# Side-chain changes in a minibinder against a Methanomicrobia DUF1699 protein

A proline set in a helix, directly after a lysine, marks the binding site on this target, a DUF1699 family protein from Methanomicrobia. The site is mostly helical and rich in aliphatic side chains, with a second lysine and a glutamine adding polar groups.

Target sequence: MKIRVVSSRDEIDQLDPNERVIHLTIPPVALVLLELIKRCPRLEAVEVPPSRINNVSKPSQCLLKVQGVKIFEGLVWGHRTDMYAYYTVDEGVIIRRAAEHRAEGLDSEEIVAKVAGEAKVSPGLVGFILERTR

The starting binder, 87 residues long: SVFKYDEKTKTGRILAAAEELFEYYLRLKEKYGQEANEAMFNTLASAHFLLEKAYNADDIDEYNKKEIEKQLAMVEKQIAVLKKAAQ

A model of the two together, with the target as the first chain:
């Protein structure tokens, strides 16, 4: 999967309307999230740096909930972004490793934690990937 | 609630959230007044978006459509008041 990294409010009007997962480095204030949802009607998730996860206001919580948009913490560091500000996560590896750990007897929480460490992605992103592939 | 809906439906949850946001706006206004001008505007903009989304929903009925029109007019009036106060 490719994740669009958004680092300024001015970028939002230029986003591909088909983006499903966005990493947002600027403060996730209600107007920013509203603009993302309006520009990207197929948005499924927003990943924010850990320093931003506790700054989600009441209006933002209401918007995300009723739009079915998940929000979770995660970092881009350790991933190479391309010239269009995307980083790539190999869903196939995540799904395969999760299935192997399940066959070894790990529970869902253990699987998410272990696969997140192996793939160097957030547990929230792993959980999102595994839920949408059910 | 002025709407007639079932929160088990997506449109019903959108309407419930829009009402919750308008009530939250009123609490911000009462408690903080103009010091919360940005938060009040963000809250009203979010409520407005949800009301428009519900208005255009495939499963919206005529009763709720008319109530949405009334609520949109009220929200738009409050947005205009906030914009004028910010000038």
């Amino acid at each position: 999967m490719k994740i669009r990294v958004v680092s300024s409010r001015d970028e939002i009007d230029q986003l591909d309307p088909n983006e499903r997962v966005i990493h947002l480095t600027i403060p996730p204030v209600a107007l920013v999230l509203l603009e993302l949802i309006k520009r990207c009607p197929r948005l499924e998730a927003v990943e924010v740096p850990p320093s931003r996860i506790n700054n989600v206001s009441k209006p933002s919580q209401c918007l995300l909930k009723v739009q079915g948009v998940k929000i979770f913490e995660g970092l881009v560091w350790g991933h190479r972004t391309d010239m269009y500000a995307y980083y790539t996560v190999d869903e196939g590896v995540i799904i395969r490793r999760a299935a192997e750990h399940r066959a070894e007897g790990l529970d869902s929480e253990e699987i998410v934690a272990k696969v997140a460490g192996e793939a160097k992605v957030s547990p929230g992103l792993v959980g999102f990937i595994l839920e949408r592939t059910r | 609630s002025v709407f007639k809906y079932d929160e088990k439906t997506k449109t019903g949850r959108i309407l419930a959230a829009a009402e919750e946001l308008f009530e939250y706006y009123l609490r911000l206004k009462e408690k903080y007044g103009q010091e919360a001008n940005e938060a009040m505007f963000n809250t009203l903009a979010s409520a407005h978006f949800l009301l428009e989304k519900a208005y255009n929903a495939d499963d919206i009925d005529e009763y709720n459509k008319k109530e949405i029109e009334k609520q949109l007019a009220m929200v738009e009036k409050q947005i205009a008041v906030l914009k004028k106060a910010a000038q």

Every structure and every effect on binding described here is predicted by computation, not measured.

The binder starts with two helices against the site. On helix 1, E20 forms a salt bridge with target K58, L21 lies against target P59 and C62, and Y24 covers target K58 and P59. On helix 2, F41 meets target L31, N42 meets target A30 and L31, and T43 touches target P59. Further along, binder F49 sits among target L34, I37, K38 and L63, binder L50 rests on target L63 and V66, and binder K53 hydrogen-bonds to target Q67.

Each mutant is made from the best design so far, the incumbent, and compared with it.

## F22->S

With F22->S on helix 1, the mutant is superior by the score and becomes the incumbent. Neither the phenylalanine nor the serine keeps a steady contact with the target. Elsewhere, binder F49 gains contact with target Q67, while binder K53 loses its hydrogen bond to that residue. Removing the ring may let the helices settle differently, but the contacts do not directly explain the gain.

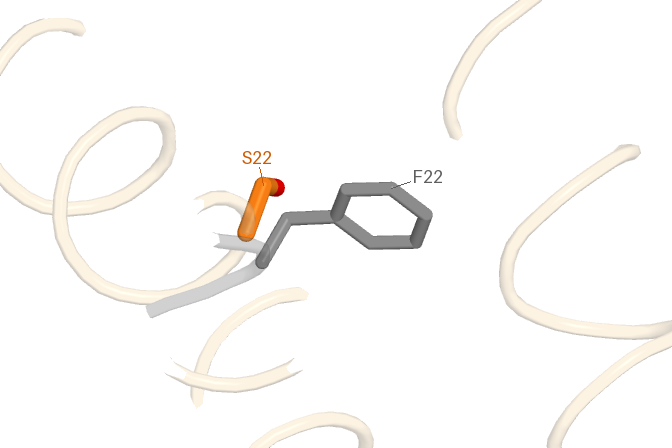
F22->S has no target residue near enough to draw; in the close-ups, old side chains are gray, new ones orange and target residues blue. Each close-up shows one of several predicted models, with close polar atoms joined by dashes; the discussion ignores those that don't recur across predictions.

## L21->M

L21->M is computed to be strongly unfavorable. The leucine lies against target P59 and C62, and with methionine the binder cannot be placed reliably. Both side chains are hydrophobic, so the compact, branched shape of leucine probably matters here.

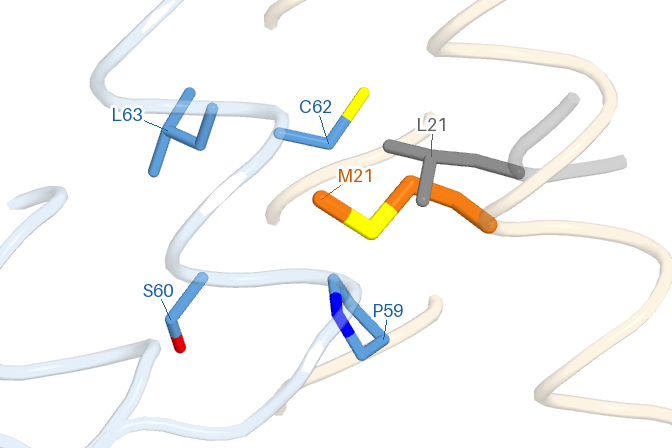
L21->M beside target P59, S60, C62 and L63.

## T43->F

Predicted affinity is much lower with T43->F. The small threonine on helix 2 touches target P59, whereas the mutant has no dependable bound structure. Binder L21 and Y24 already gather around that proline, which may leave too little room for another ring.

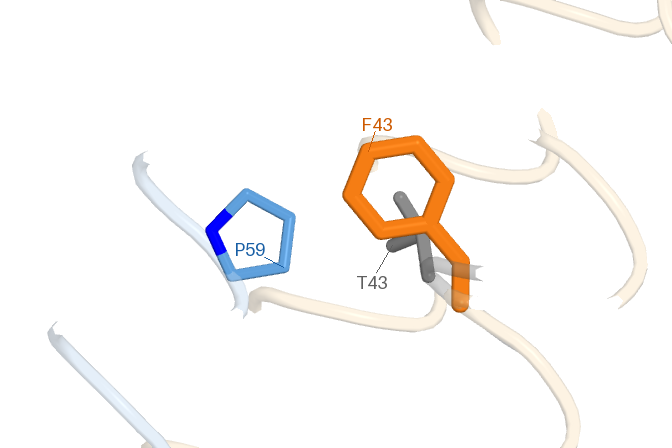
T43->F next to target P59.

## Y24->E

The Y24->E mutant is expected to be a far weaker binder. Tyrosine covers target K58 and P59, and with glutamate the binder's placement becomes uncertain. A carboxylate could in principle pair with the lysine, but it seems a poor substitute for a broad aromatic face against proline.

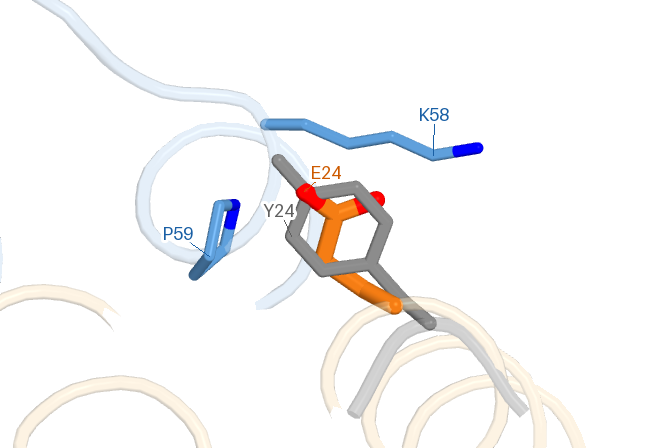
Y24->E with target K58 and P59.

## E20->N

E20->N makes the design far inferior by the score. Glutamate both lies along target K58 and forms a salt bridge with it, and no convincing complex emerges with asparagine. The new side chain is neutral and shorter, so lost charge, lost reach or both could be responsible.

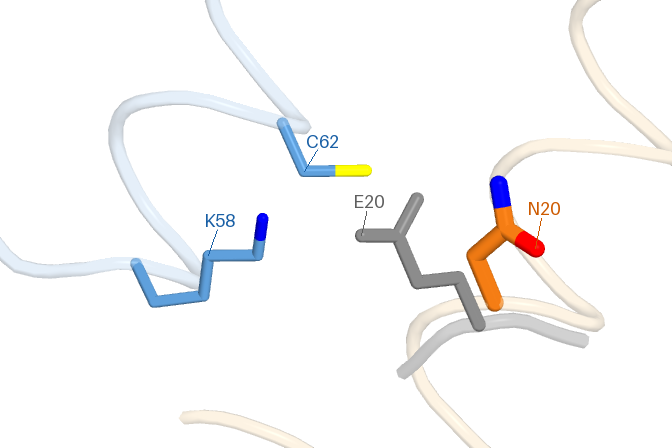
E20->N near target K58 and C62.

## F41->S

F41->S leaves predicted affinity about the same, and the incumbent stays. The phenylalanine on helix 2 touches target L31, while serine makes no lasting contact. This hydrophobic contact apparently contributes little, a reminder that a residue can sit in the interface without carrying it.

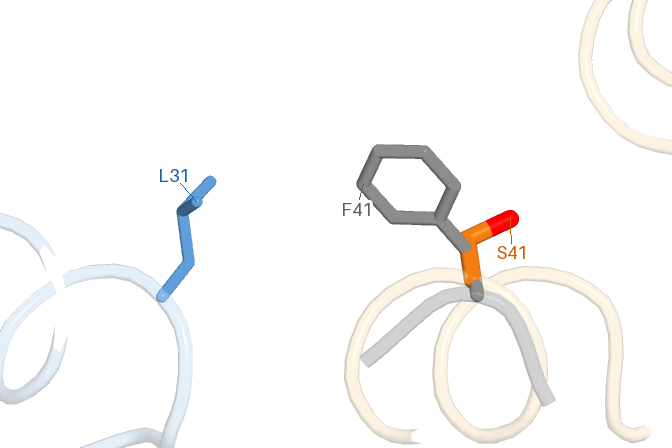
F41->S opposite target L31.

## F49->R

F49->R is computed to be highly unfavorable. In the incumbent, the ring nestles among target L34, I37, K38, L63 and Q67, but the mutant finds no well-defined position. Arginine would bring a positive charge into a largely nonpolar patch beside a lysine, a likely cost on top of losing the ring.

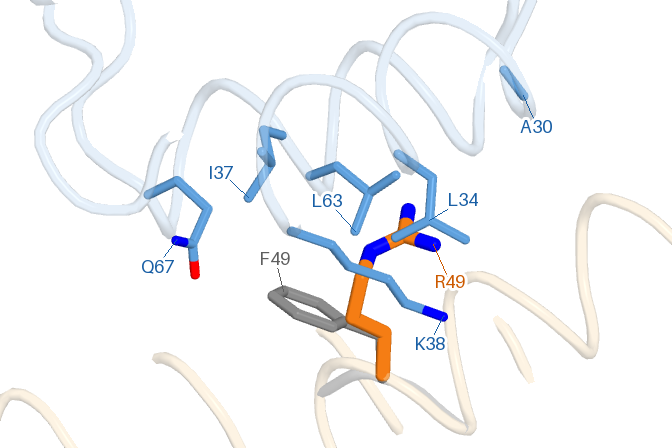
F49->R, laid onto the earlier design's pose, with target A30, L34, I37, K38, L63 and Q67.

## F49->M

A much weaker binder is also expected from F49->M. The ring's contacts around target L34, I37 and L63 give way to a complex too uncertain to interpret. Because methionine is nonpolar, the result suggests that this patch needs a flat, rigid shape as well as hydrophobicity.

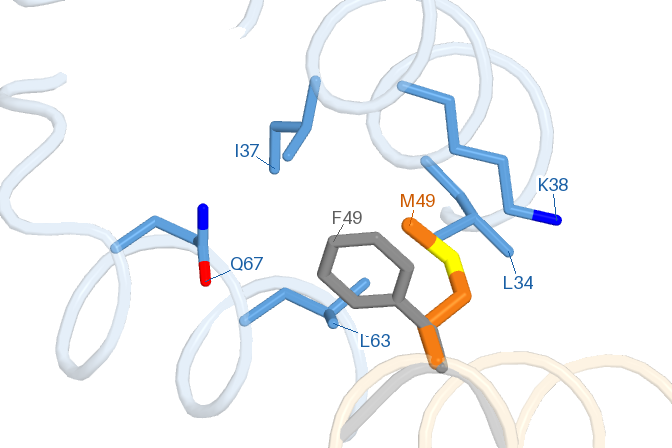
F49->M, superimposed on the earlier design's pose, with target L34, I37, K38, L63 and Q67.

## N42->E and F49->L

Together, N42->E and F49->L are far inferior by the score. Beforehand, binder N42 touches target A30 and binder F49 fills the patch around target L34 and L63; afterwards, no trustworthy arrangement is found. The earlier changes at position 49 cast suspicion on the smaller leucine, although this mutant cannot separate the two effects.

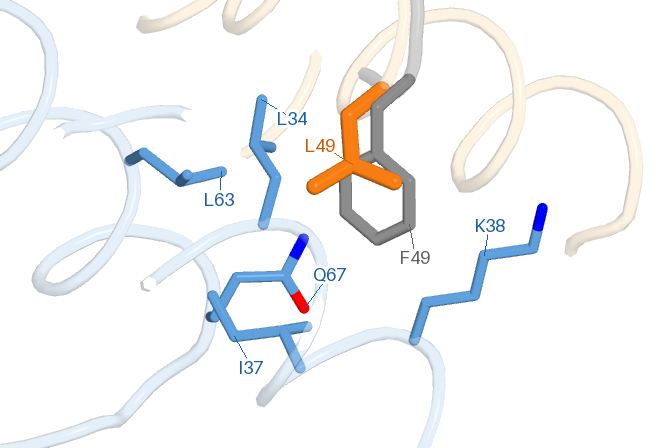
F49->L, one of the paired changes, among target L34, I37, K38, L63 and Q67.

## N42->E and K53->R

Predicted affinity is higher with N42->E and K53->R, and both are carried forward. Where the asparagine touches only target A30, glutamate reaches target L31 too. At binder position 53, lysine merely rests against target Q67, whereas arginine hydrogen-bonds to it. Binder L21 also gains contact with target K58.

The longer glutamate may cover more surface, and arginine's guanidinium is a good donor to a glutamine amide, but neither change can be credited alone. Since E42 is acceptable here, leucine looks more likely to be the liability in the previous pair.

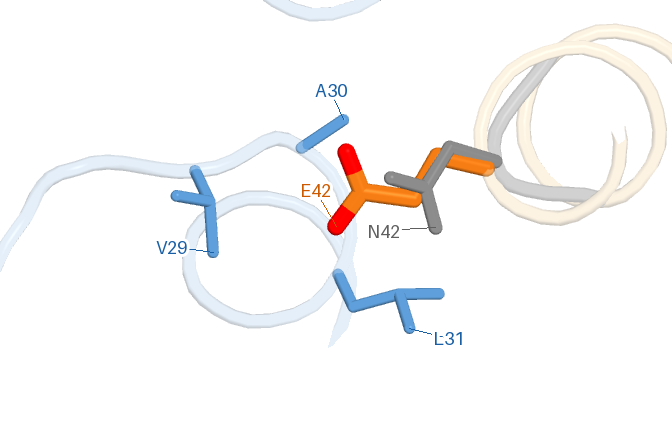
N42->E alongside target V29, A30 and L31.

## S46->V

S46->V is computed to be favorable and joins the incumbent. The serine on helix 2 touches target L63, while valine spans target P59 and L63. Binder L50 gives up its own contact with that leucine. Replacing a hydroxyl with a small, branched hydrocarbon plausibly fills the space between two nonpolar target residues better.

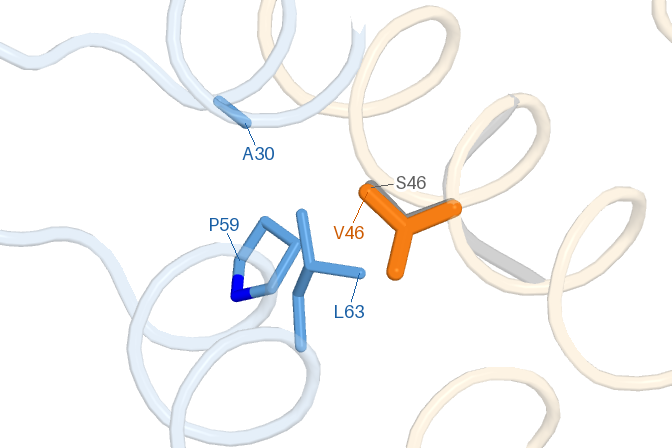
S46->V facing target A30, P59 and L63.

## L21->W

With L21->W, predicted affinity is far lower. Leucine now contacts target K58, P59 and C62. Tryptophan keeps only the proline, though it adds a hydrogen bond to that residue's backbone. Binder E20 and Y24 stop packing against target K58, and binder F41 leaves target L31. The bulky indole appears to disturb the wider fit, which agrees with the shape preference suggested by methionine.

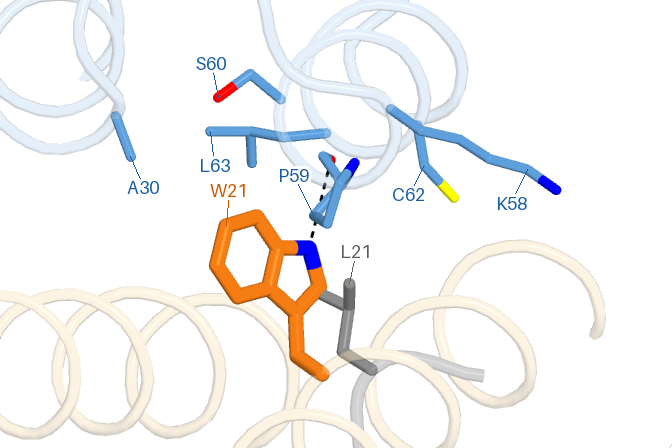
L21->W amid target residues including K58, P59, C62 and L63.

## Y24->R and F49->L

The mutant carrying Y24->R and F49->L is expected to bind much more weakly. Arginine retains the tyrosine's contacts with target K58 and P59. Leucine keeps target L34 and K38 but loses I37, L63 and Q67. Binder E42 trades target L31 for contact with target P59 and a hydrogen bond to the backbone of target A30, while binder E20 and L21 lose their packing against target K58. An underfilled patch at position 49 is a plausible cause, but the arginine may share the blame.

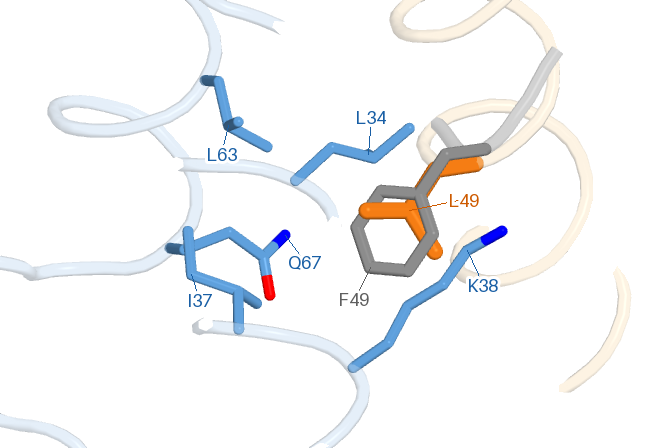
The F49->L change of this pair, with target L34, I37, K38, L63 and Q67.

## E20->W and F49->M

Combining E20->W with F49->M is computed to be very unfavorable. Tryptophan still lies against target K58, but lacks the glutamate's salt bridge and its contact with target C62. Methionine reaches only target L34 and I37. Binder T43 gains contact with target P59, while binder I14, L21 and E42 part from target V66, K58 and L31, respectively. Both changed positions are sensitive in earlier mutants, so both may contribute.

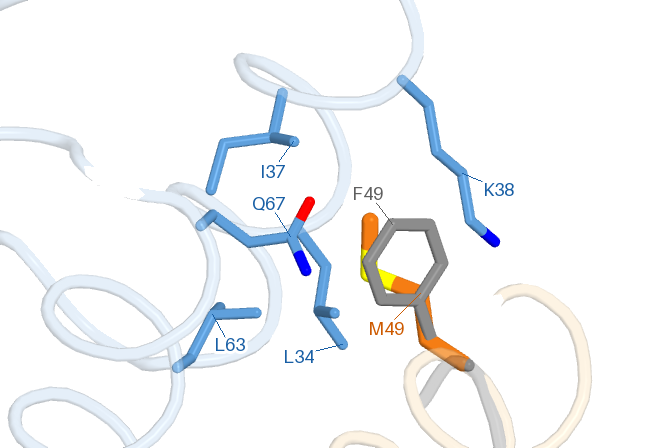
The F49->M change of this pair, with target L34, I37, K38, L63 and Q67.

## T43->F and F49->Q

By the score, the mutant with T43->F and F49->Q is greatly inferior. In the incumbent, T43 only grazes target P59, and F49 occupies its usual patch. The mutant's placement is too doubtful to read contacts from. It repeats a change already unfavorable alone and swaps a ring for a polar amide, so the glutamine's own cost is unknown.

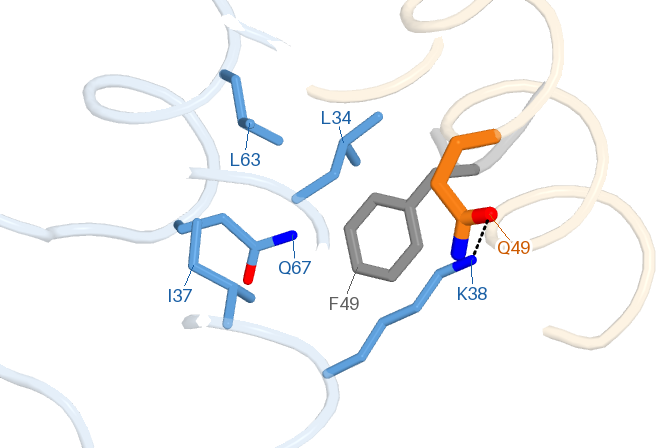
F49->Q surrounded by target L34, I37, K38, L63 and Q67.

## F49->Y

F49->Y is computed to be roughly neutral, so the incumbent keeps phenylalanine. Tyrosine preserves the packing against target L34, I37, K38 and L63, and the contact with target Q67 becomes a hydrogen bond. This supports the inference that the aromatic ring is what counts. The new bond may only repay the cost of taking the hydroxyl out of water.

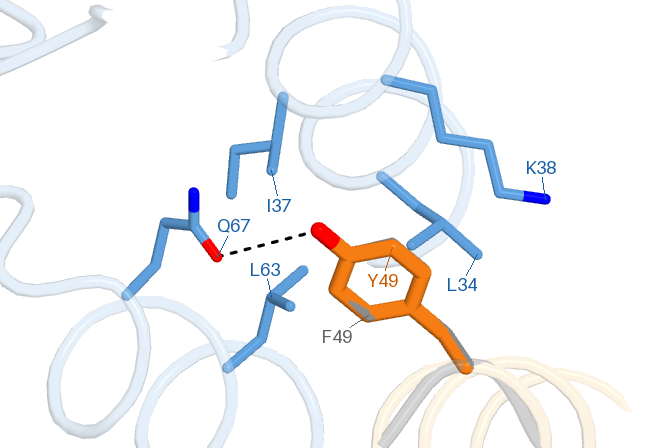
F49->Y against target L34, I37, K38, L63 and Q67.

## The final design and what the target wants

The best design carries F22->S, N42->E, S46->V and K53->R. It is far superior to the start by the score, and its interface is predicted with confidence.

Final sequence: SVFKYDEKTKTGRILAAAEELSEYYLRLKEKYGQEANEAMFETLAVAHFLLERAYNADDIDEYNKKEIEKQLAMVEKQIAVLKKAAQ

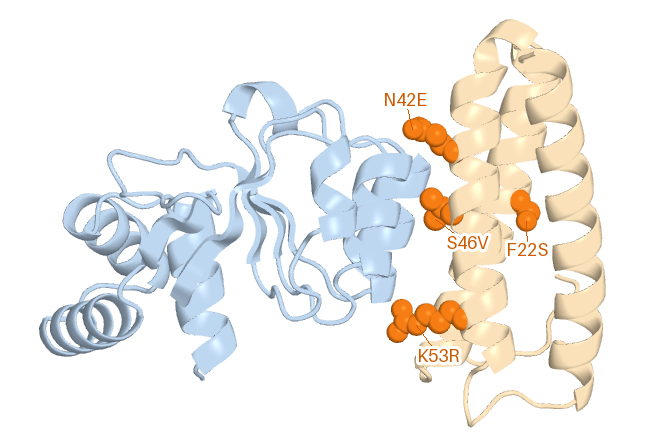
The whole final complex, with the target pale blue, the binder pale orange and side chains that differ from the start as orange spheres.

The predictions favor a binder that holds two parts of the site. The patch formed by target L34, I37, K38 and L63 calls for an aromatic ring at binder position 49, either phenylalanine or tyrosine. Around target K58, P59 and C62, the preference is for glutamate at binder position 20 to pair with the lysine, leucine at 21 for a compact fit, and tyrosine at 24 to cover the proline.

Between these, a small hydrophobic valine at binder position 46 is favored for linking target P59 and L63. Binder E42 and R53 are favored as a pair, reaching target A30 and L31 on one side and target Q67 on the other. Serine is preferred to phenylalanine at binder position 22 for reasons that remain unclear, and the ring at 41 appears optional. Binder I14 and L50 touch target V66, but their importance is untested.

The predictions argue against nonaromatic residues at binder position 49, methionine or tryptophan at 21, a bulky ring at 43, and giving up the acid at 20 or the ring at 24. At the sensitive nonpolar positions, they favor matching the shape of the surface over simply supplying a hydrophobic side chain.